Interviewer: Which surface of the target does this nanobody cover?

Designer: The target is a DUF3892 domain-containing protein from Mucilaginibacter. The nanobody lies along one of its beta strands and reaches across to neighbouring strands, a loop and a helix.

Interviewer: The target sequence is: MAVRIICIKKDEDSSDNPYLAIDYFEWINERINVTGVTERTLIHDWIKNGNGEAYVTDDKGNKTYLIPAICPQGNKYVKTVDDESKVDLLLLLPDCNLKV

The starting binder is: AVQLQASGGGFVQPGGSLRLSCAASGFTFSTYTMGWFRQAPGKEREFVSAIPKDARQLYYADSVKGRFTISRDNSKNTVYLQMNSLRAEDTATYYCAARRRDTLNPQGGYDYWGQGTQVTVSS

Here is the predicted structure of the unmutated complex.
């Protein structure tokens, strides 16, 4: 079951690691027309342990899948690049207007 | 015996709001995923929204995203559905349901069902 990440909710002032600044992801499962709002560590576990697939698209429609990662302090996150010095399309997504 | 008592339906004009409640008894509410479904006459019952025991994860049918908000109050054993910006196509009987498991597909596996409450959106 694959979902497309639509937007991220982040606090740009709260972390040196831009991936850890993301609090929530909003996503859509286009196969069943369901949207979800999922906290950062839950989406990590969903991909890592639950066989979940999540992706972002570029402006041409190409898919890039999220991969799970853990920082040295043990904090869970997700990314689309192996080399975090490169531009990551996940971090370029628009900010969400999330309702909890 | 398990009971799910849905209430708060009614008649409303397009663009209006309603808040549905579903009071639960007969099971450990805080460990269940609670969901809302709806069925219009002549149509199959369809998923509306779900809230797992871990409220860090919420689900909505795409057709209601941004207009409906699900919430729960474990101290009152109650799940809510705030419905804003209502449209004629939202007219249906709304049912609450409960399931034990948390899965990424919120549409199936519900063990307990309420009787429903009618929502009618017309000008």
């Amino acid at each position: 079951m694959a979902v497309r990440i639509i937007c991220i909710k982040k606090d740009e002032d709260s972390s040196d690691n831009p991936y850890l600044a993301i609090d929530y992801f909003e996503w859509i499962n286009e196969r069943i027309n369901v949207t979800g709002v999922t906290e950062r560590t839950l989406i990590h576990d969903w991909i890592k342990n639950g066989n979940g697939e999540a992706y972002v698209t570029d402006d041409k429609g190409n898919k890039t899948y999220l991969i799970p990662a853990i920082c040295p302090q043990g904090n869970k996150y997700v990314k689309t690049v192996d080399d975090e010095s490169k531009v990551d399309l996940l971090l370029l997504l628009p900010d969400c207007n999330l309702k909890v | 015996a398990v009971q799910l008592q849905a209430s708060g339906g009614g008649f409303v004009q397009p663009g209006g709001s309603l808040r549905l409640s579903c009071a639960a008894s007969g099971f450990t509410f805080s460990t269940y995923t609670m969901g809302w479904f709806r069925q219009a006459p002549g149509k199959e019952r369809e998923f509306v929204s779900a809230i797992p025991k871990d409220a860090r994860q919420l689900y909505y049918a795409d057709s209601v995203k941004g207009r409906f908000t699900i919430s729960r109050d474990n101290s009152k054993n109650t799940v809510y559905l705030q419905m804003n910006s209502l449209r004629a196509e939202d007219t249906a009987t709304y049912y609450c349901a409960a399931r034990r498991r948390d899965t990424l597909n919120p549409q199936g596996g519900y063990d307990y069902w309420g009787q429903g409450t009618q929502v009618t959106v017309s000008s």

How are the designs compared?

Designer: Each is set against the working design, the best so far. Structures and binding changes alike come from a prediction model's assessment of each interface, with nothing measured. Numbering runs sequentially along each chain, not by an antibody scheme.

Interviewer: What happens with tyrosine in place of Arg56 and isoleucine in place of Leu58, in the binder's CDR2?

Designer: Predicted binding is far weaker. In the starting binder, Arg56 forms a salt bridge and a backbone hydrogen bond with target Glu39, hydrogen bonds to Thr41 and rests against Leu42. Binder Leu58 pairs its backbone with target Val37. The variant cannot be placed reliably. Losing the positive charge is a plausible cause, but the two swaps cannot be separated.

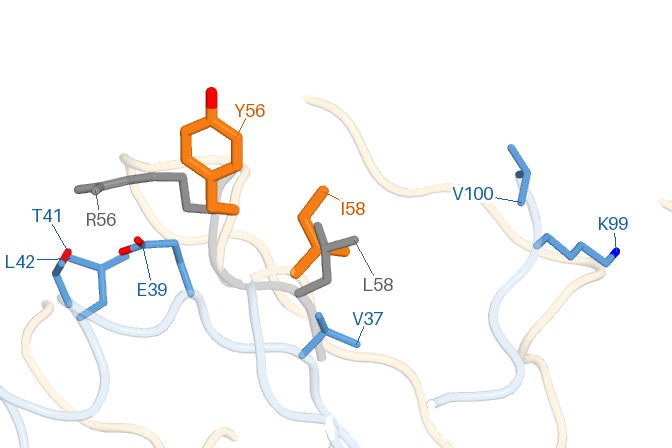
Tyrosine in place of binder Arg56 and isoleucine in place of Leu58, with old side chains gray, new ones orange and target residues, including Val37, Glu39, Thr41 and Leu42, blue. Only one of the repeated predictions is pictured each time, with dashes for its possible hydrogen bonds; the discussion ignores those that don't recur across predictions.

Interviewer: And in CDR3, phenylalanine in place of Leu104 with leucine in place of Gln107?

Designer: This is predicted to bind more tightly, and it becomes the working design. Leu104 meets only Trp46 on the target, whereas phenylalanine also reaches Trp27 and Thr38. Binder Leu107 keeps glutamine's contact with target Ile32 but gives up Val34. An aromatic ring probably suits a patch lined by tryptophans, though either swap could contribute.

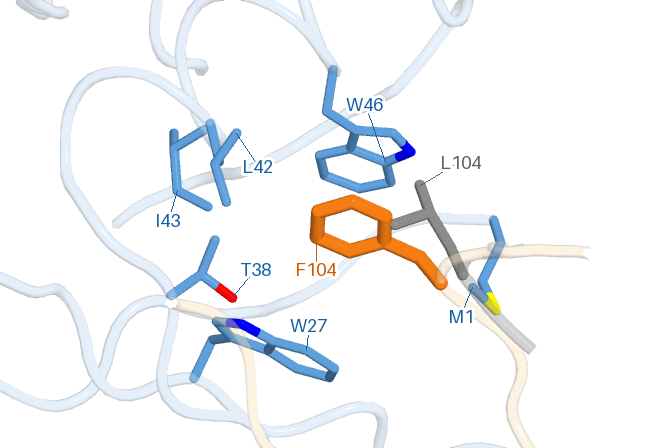
Phenylalanine in place of binder Leu104, with target Trp27, Thr38 and Trp46.

Interviewer: What about asparagine in place of Pro52 and proline in place of Leu107?

Designer: Predicted binding is essentially unchanged, so neither is kept. Binder Pro52 has no lasting target contact, and asparagine only grazes target Leu42. Proline at 107 sits against target Ile32 just as leucine does, which suggests that either nonpolar side chain can serve.

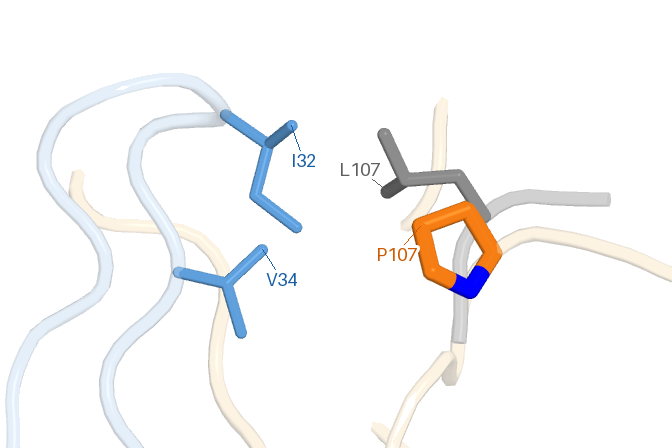
Proline in place of binder Leu107, beside target Ile32 and Val34.

Interviewer: How does the design fare with phenylalanine in place of Asp54 and valine in place of Asn105?

Designer: It scores below the working design. Binder position 54 loses its faint touch on target Leu42, while valine keeps asparagine's contact with target Met1 and adds Trp27 and Val34. Elsewhere, binder Arg56 stops packing against target Glu39, binder Tyr59 leaves target Val34, and binder Asp62 trades its hydrogen bond to target Thr35 for packing. The new contacts may come at the expense of existing ones, but neither swap can be singled out.

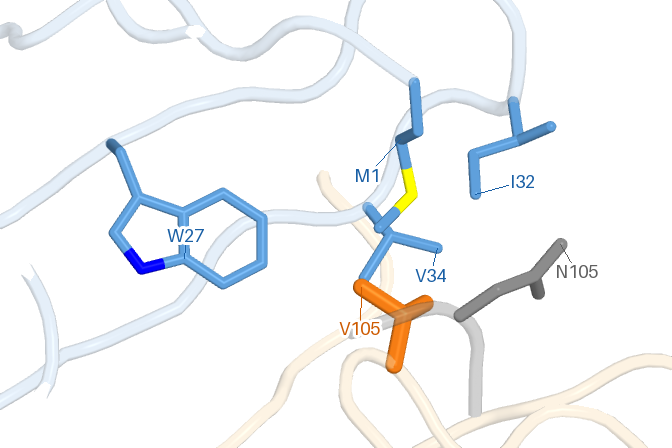
Valine in place of binder Asn105, with target Met1, Trp27 and Val34.

Interviewer: Suppose the binder has methionine in place of Asp54 and alanine in place of Phe104?

Designer: That pair is expected to hurt badly. No dependable complex emerges, so only the old contacts can guide us. Asp54 hardly reaches target Leu42, while Phe104 lies against target Trp27, Thr38 and Trp46. A methyl group cannot fill a ring's space, making alanine the likelier cause, though methionine may share the blame.

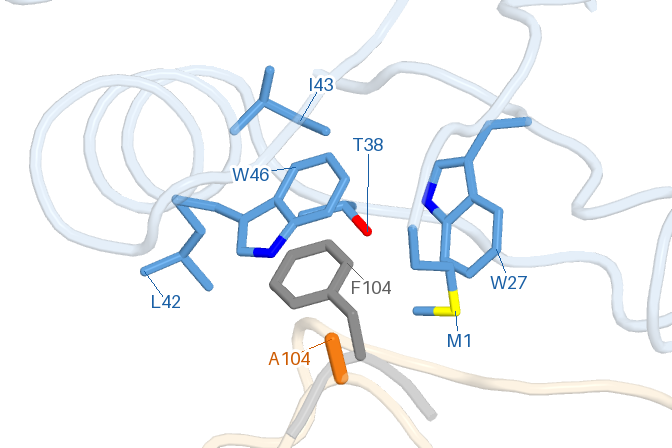
Alanine in place of binder Phe104, laid onto the working design's pose, with target Trp27, Thr38 and Trp46.

Interviewer: What does leucine in place of Pro106 do on its own?

Designer: The design is predicted to bind much more weakly. Proline rests on target Val34, and with leucine the binder's position becomes uncertain. Both are nonpolar, so I suspect that proline's compact shape or its restraint on the CDR3 backbone matters.

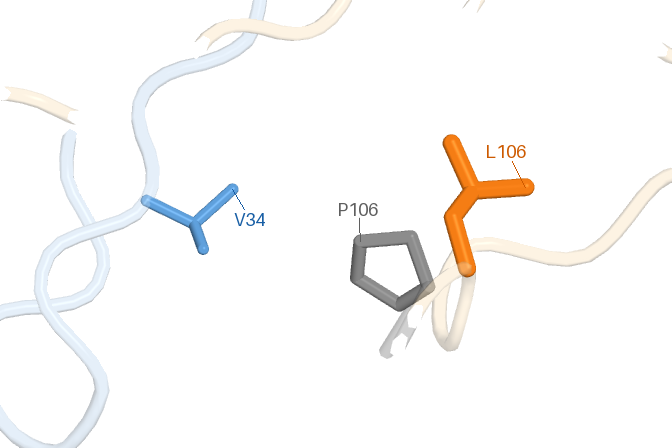
Leucine in place of binder Pro106, next to target Val34.

Interviewer: And aspartate in place of Arg56 together with tryptophan in place of Phe104?

Designer: It scores far below the working design, with no trustworthy arrangement of the chains. Aspartate would bring a negative charge toward target Glu39, where arginine offers a positive one. Tryptophan might crowd the patch by target Trp27 and Trp46, but this pair cannot tell us how it would do alone.

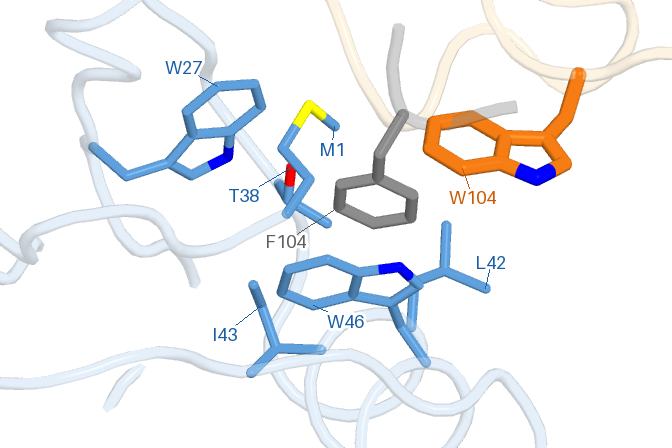
Tryptophan in place of binder Phe104, overlaid on the working design's pose, with target Trp27, Thr38 and Trp46.

Interviewer: What about just histidine in place of Arg56?

Designer: Predicted binding is much weaker, and here position 56 alone is responsible. The new contacts are unresolved, but histidine is shorter and mostly uncharged at neutral pH, so it probably cannot maintain the salt bridge to target Glu39.

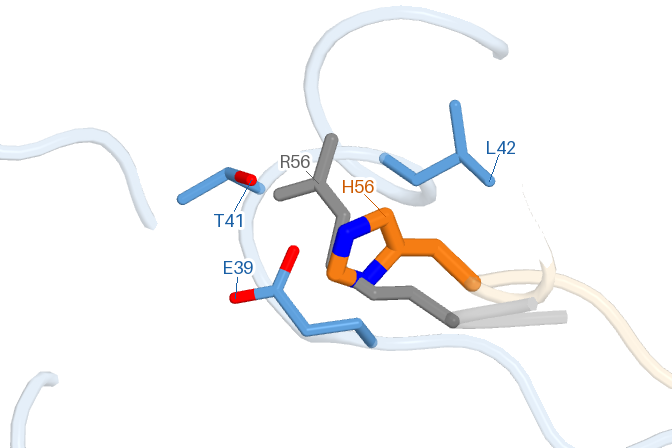
Histidine in place of binder Arg56, with target Glu39, Thr41 and Leu42.

Interviewer: How about tryptophan in place of Arg56, with glycine in place of Asn105?

Designer: These swaps are expected to hurt greatly, and the model settles on no clear binding mode. Tryptophan offers bulk for target Leu42 but no charge for Glu39. Glycine removes the side chain beside target Met1 and may loosen CDR3, so both could play a part.

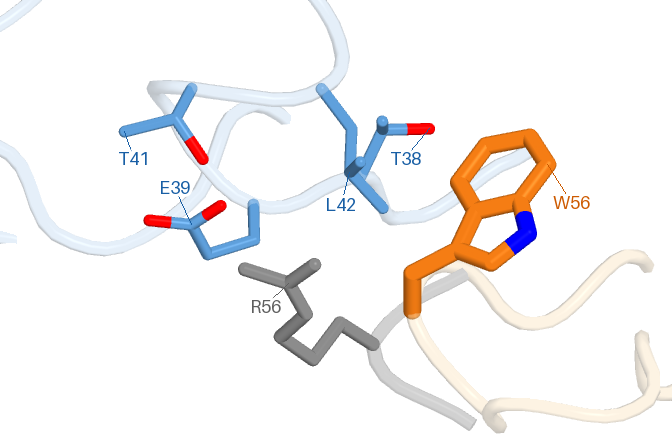
Tryptophan in place of binder Arg56, laid onto the working design's pose, with target Glu39, Thr41 and Leu42.

Interviewer: What comes of asparagine in place of Asp54 and serine in place of Thr103?

Designer: The result scores about level with the working design, which stays as it is. Binder residue 54 still only brushes target Leu42, and residue 103 has no consistent contact either way. Contacts shift a little around target Thr35, including an added backbone hydrogen bond from binder Tyr60. Mild swaps at the margin seem to be tolerated.

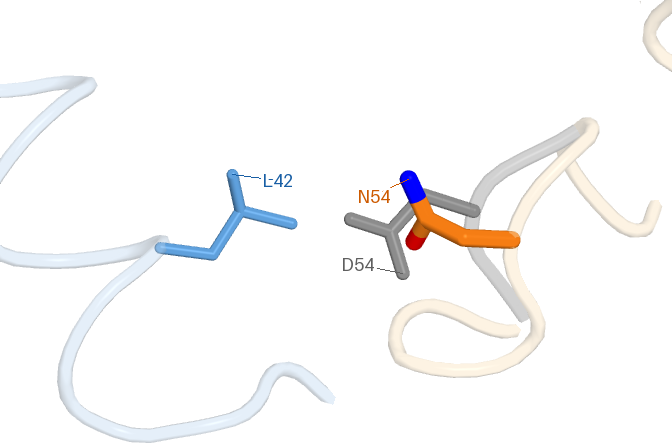
Asparagine in place of binder Asp54, near target Leu42.

Interviewer: And serine in place of Phe104?

Designer: That design is predicted to bind more weakly. The ring's packing against target Trp27, Thr38 and Trp46 gives way to glancing contacts with Met1 and Trp46. A small polar side chain probably leaves this hydrophobic patch poorly covered. As a single swap, it shows that Phe104 matters to the prediction.

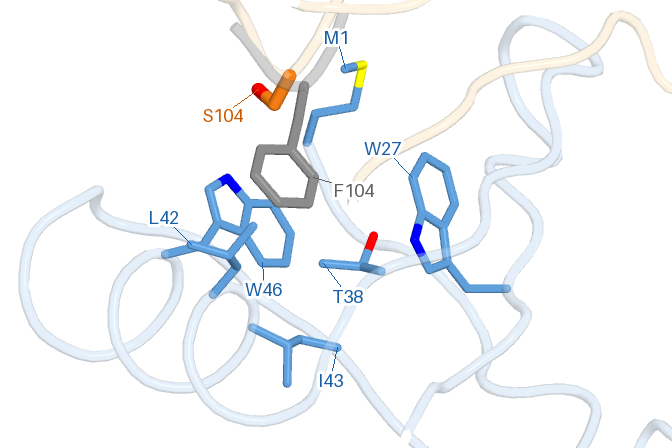
Serine in place of binder Phe104, with target Met1, Trp27, Thr38 and Trp46.

Interviewer: What is the effect of asparagine in place of Arg56?

Designer: Predicted binding is far weaker, and the docking is too uncertain to read. Asparagine can form hydrogen bonds but lacks arginine's reach and charge. Every replacement tried here fits the idea that target Glu39 favors a long, positive partner.

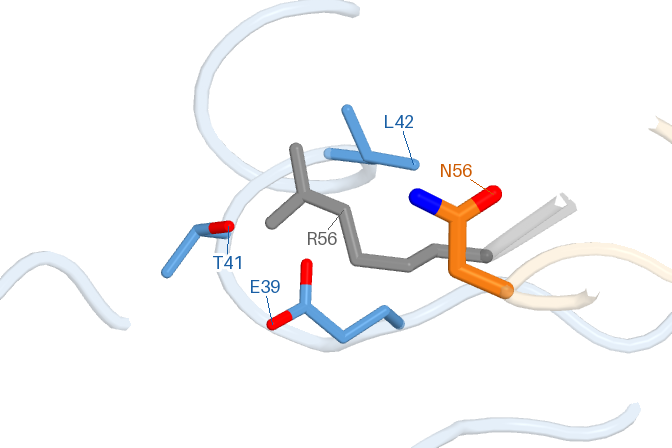
Asparagine in place of binder Arg56, with target Glu39, Thr41 and Leu42.

Interviewer: Next door, what about isoleucine in place of Gln57?

Designer: It scores far below the working design. Glutamine lies against target Thr38 and Leu42, while isoleucine retains only Leu42. At target Thr35, binder Tyr60 gains a backbone hydrogen bond and binder Asp62 loses its hydrogen bond. A branched, nonpolar side chain may fit poorly by the hydroxyl of target Thr38, though the contacts only partly explain so large a drop.

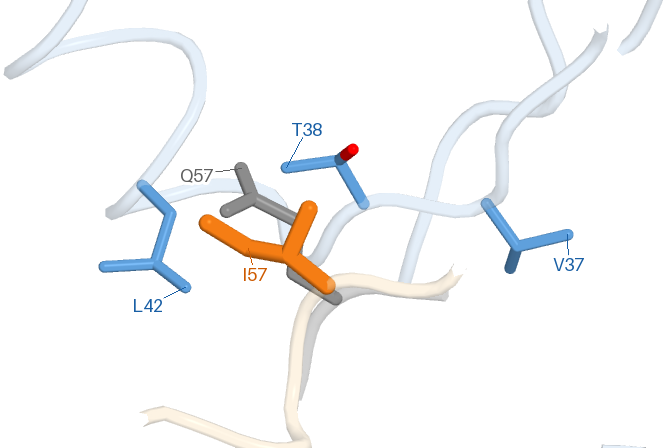
Isoleucine in place of binder Gln57, with target Val37, Thr38 and Leu42.

Interviewer: How does tyrosine in place of Leu107 fare?

Designer: It is expected to hurt severely. Leucine leans on target Ile32, and the tyrosine variant yields no reliable structure of the complex. Glutamine, leucine and proline are all accommodated here, so the large ring may simply be too bulky.

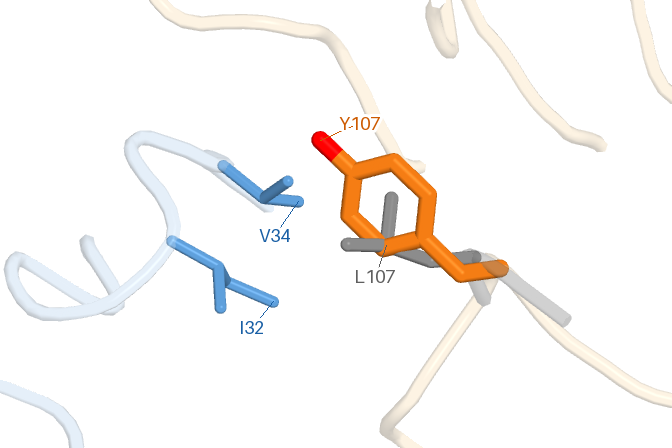
Tyrosine in place of binder Leu107, beside target Ile32 and Val34.

Interviewer: And serine in place of Gln57?

Designer: Predicted binding is much stronger, and this becomes the working design. Serine keeps the packing against target Thr38 and adds a hydrogen bond to it. It gives up target Leu42, which binder Phe104 now reaches, while binder Tyr59 loses touch with target Val34. The short side chain seems to place its hydroxyl well and may let the surfaces settle closer.

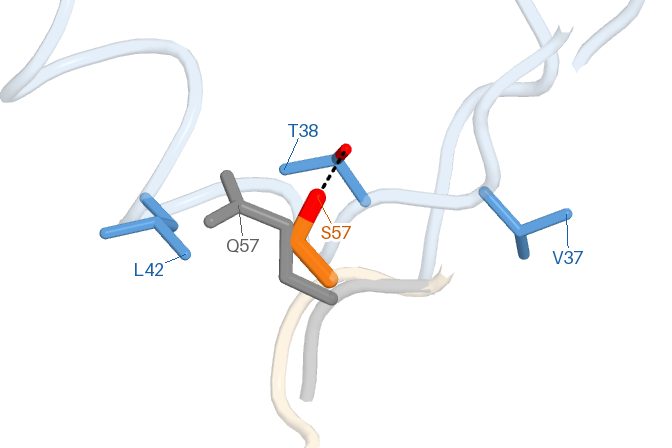
Serine in place of binder Gln57, with target Val37, Thr38 and Leu42.

Interviewer: What happens with proline in place of Leu58?

Designer: The design is predicted to bind far more weakly, and its placement is unclear. Leu58 hydrogen bonds through its backbone to target Val37. Proline lacks an amide hydrogen and fits strands poorly, so it probably disrupts that pairing.

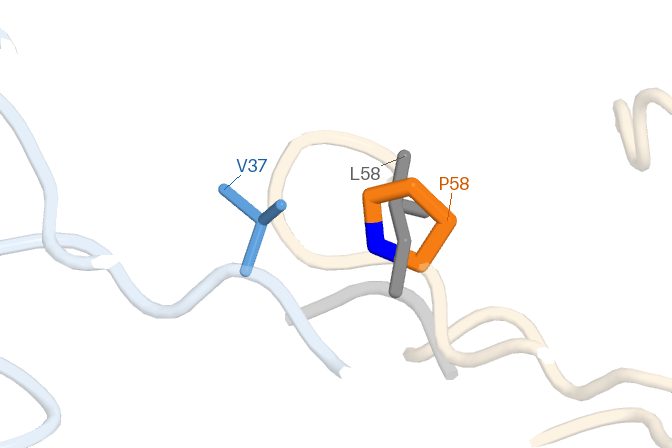
Proline in place of binder Leu58, next to target Val37.

Interviewer: Which design ranks highest overall?

Designer: The one with serine in place of Gln57, phenylalanine in place of Leu104 and leucine in place of Gln107. It scores far above the start, with a confidently predicted interface. Its sequence is: AVQLQASGGGFVQPGGSLRLSCAASGFTFSTYTMGWFRQAPGKEREFVSAIPKDARSLYYADSVKGRFTISRDNSKNTVYLQMNSLRAEDTATYYCAARRRDTFNPLGGYDYWGQGTQVTVSS

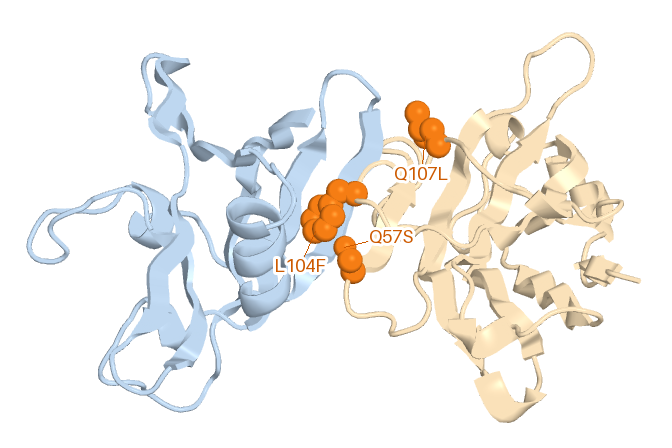
The whole final complex, with the target pale blue, the binder pale orange and the side chains that differ from the start as orange spheres.

Interviewer: So what does this target want from a binder?

Designer: The predictions favor backbone pairing along its strand, with binder Arg56, Leu58, Tyr60 and Asp62 meeting target Glu39, Val37, Thr35 and Asn33 respectively. The framework also sets binder Phe47 against target Val34 and forms a salt bridge from binder Lys65 to target Glu26, though no swap tests these.

Among binder side chains, they favor arginine at 56 for target Glu39, a small hydrogen-bonding serine at 57 for target Thr38, and phenylalanine at 104 for the hydrophobic patch of target Trp27, Leu42, Ile43 and Trp46. Proline at 106 suits target Val34, and a modest nonpolar residue at 107 suits target Ile32. Binder positions 52, 54 and 103 appear to allow some variation.

The predictions argue against replacing the arginine at 56 or shrinking the ring at 104, and against isoleucine at 57, proline at 58, leucine at 106 or tyrosine at 107.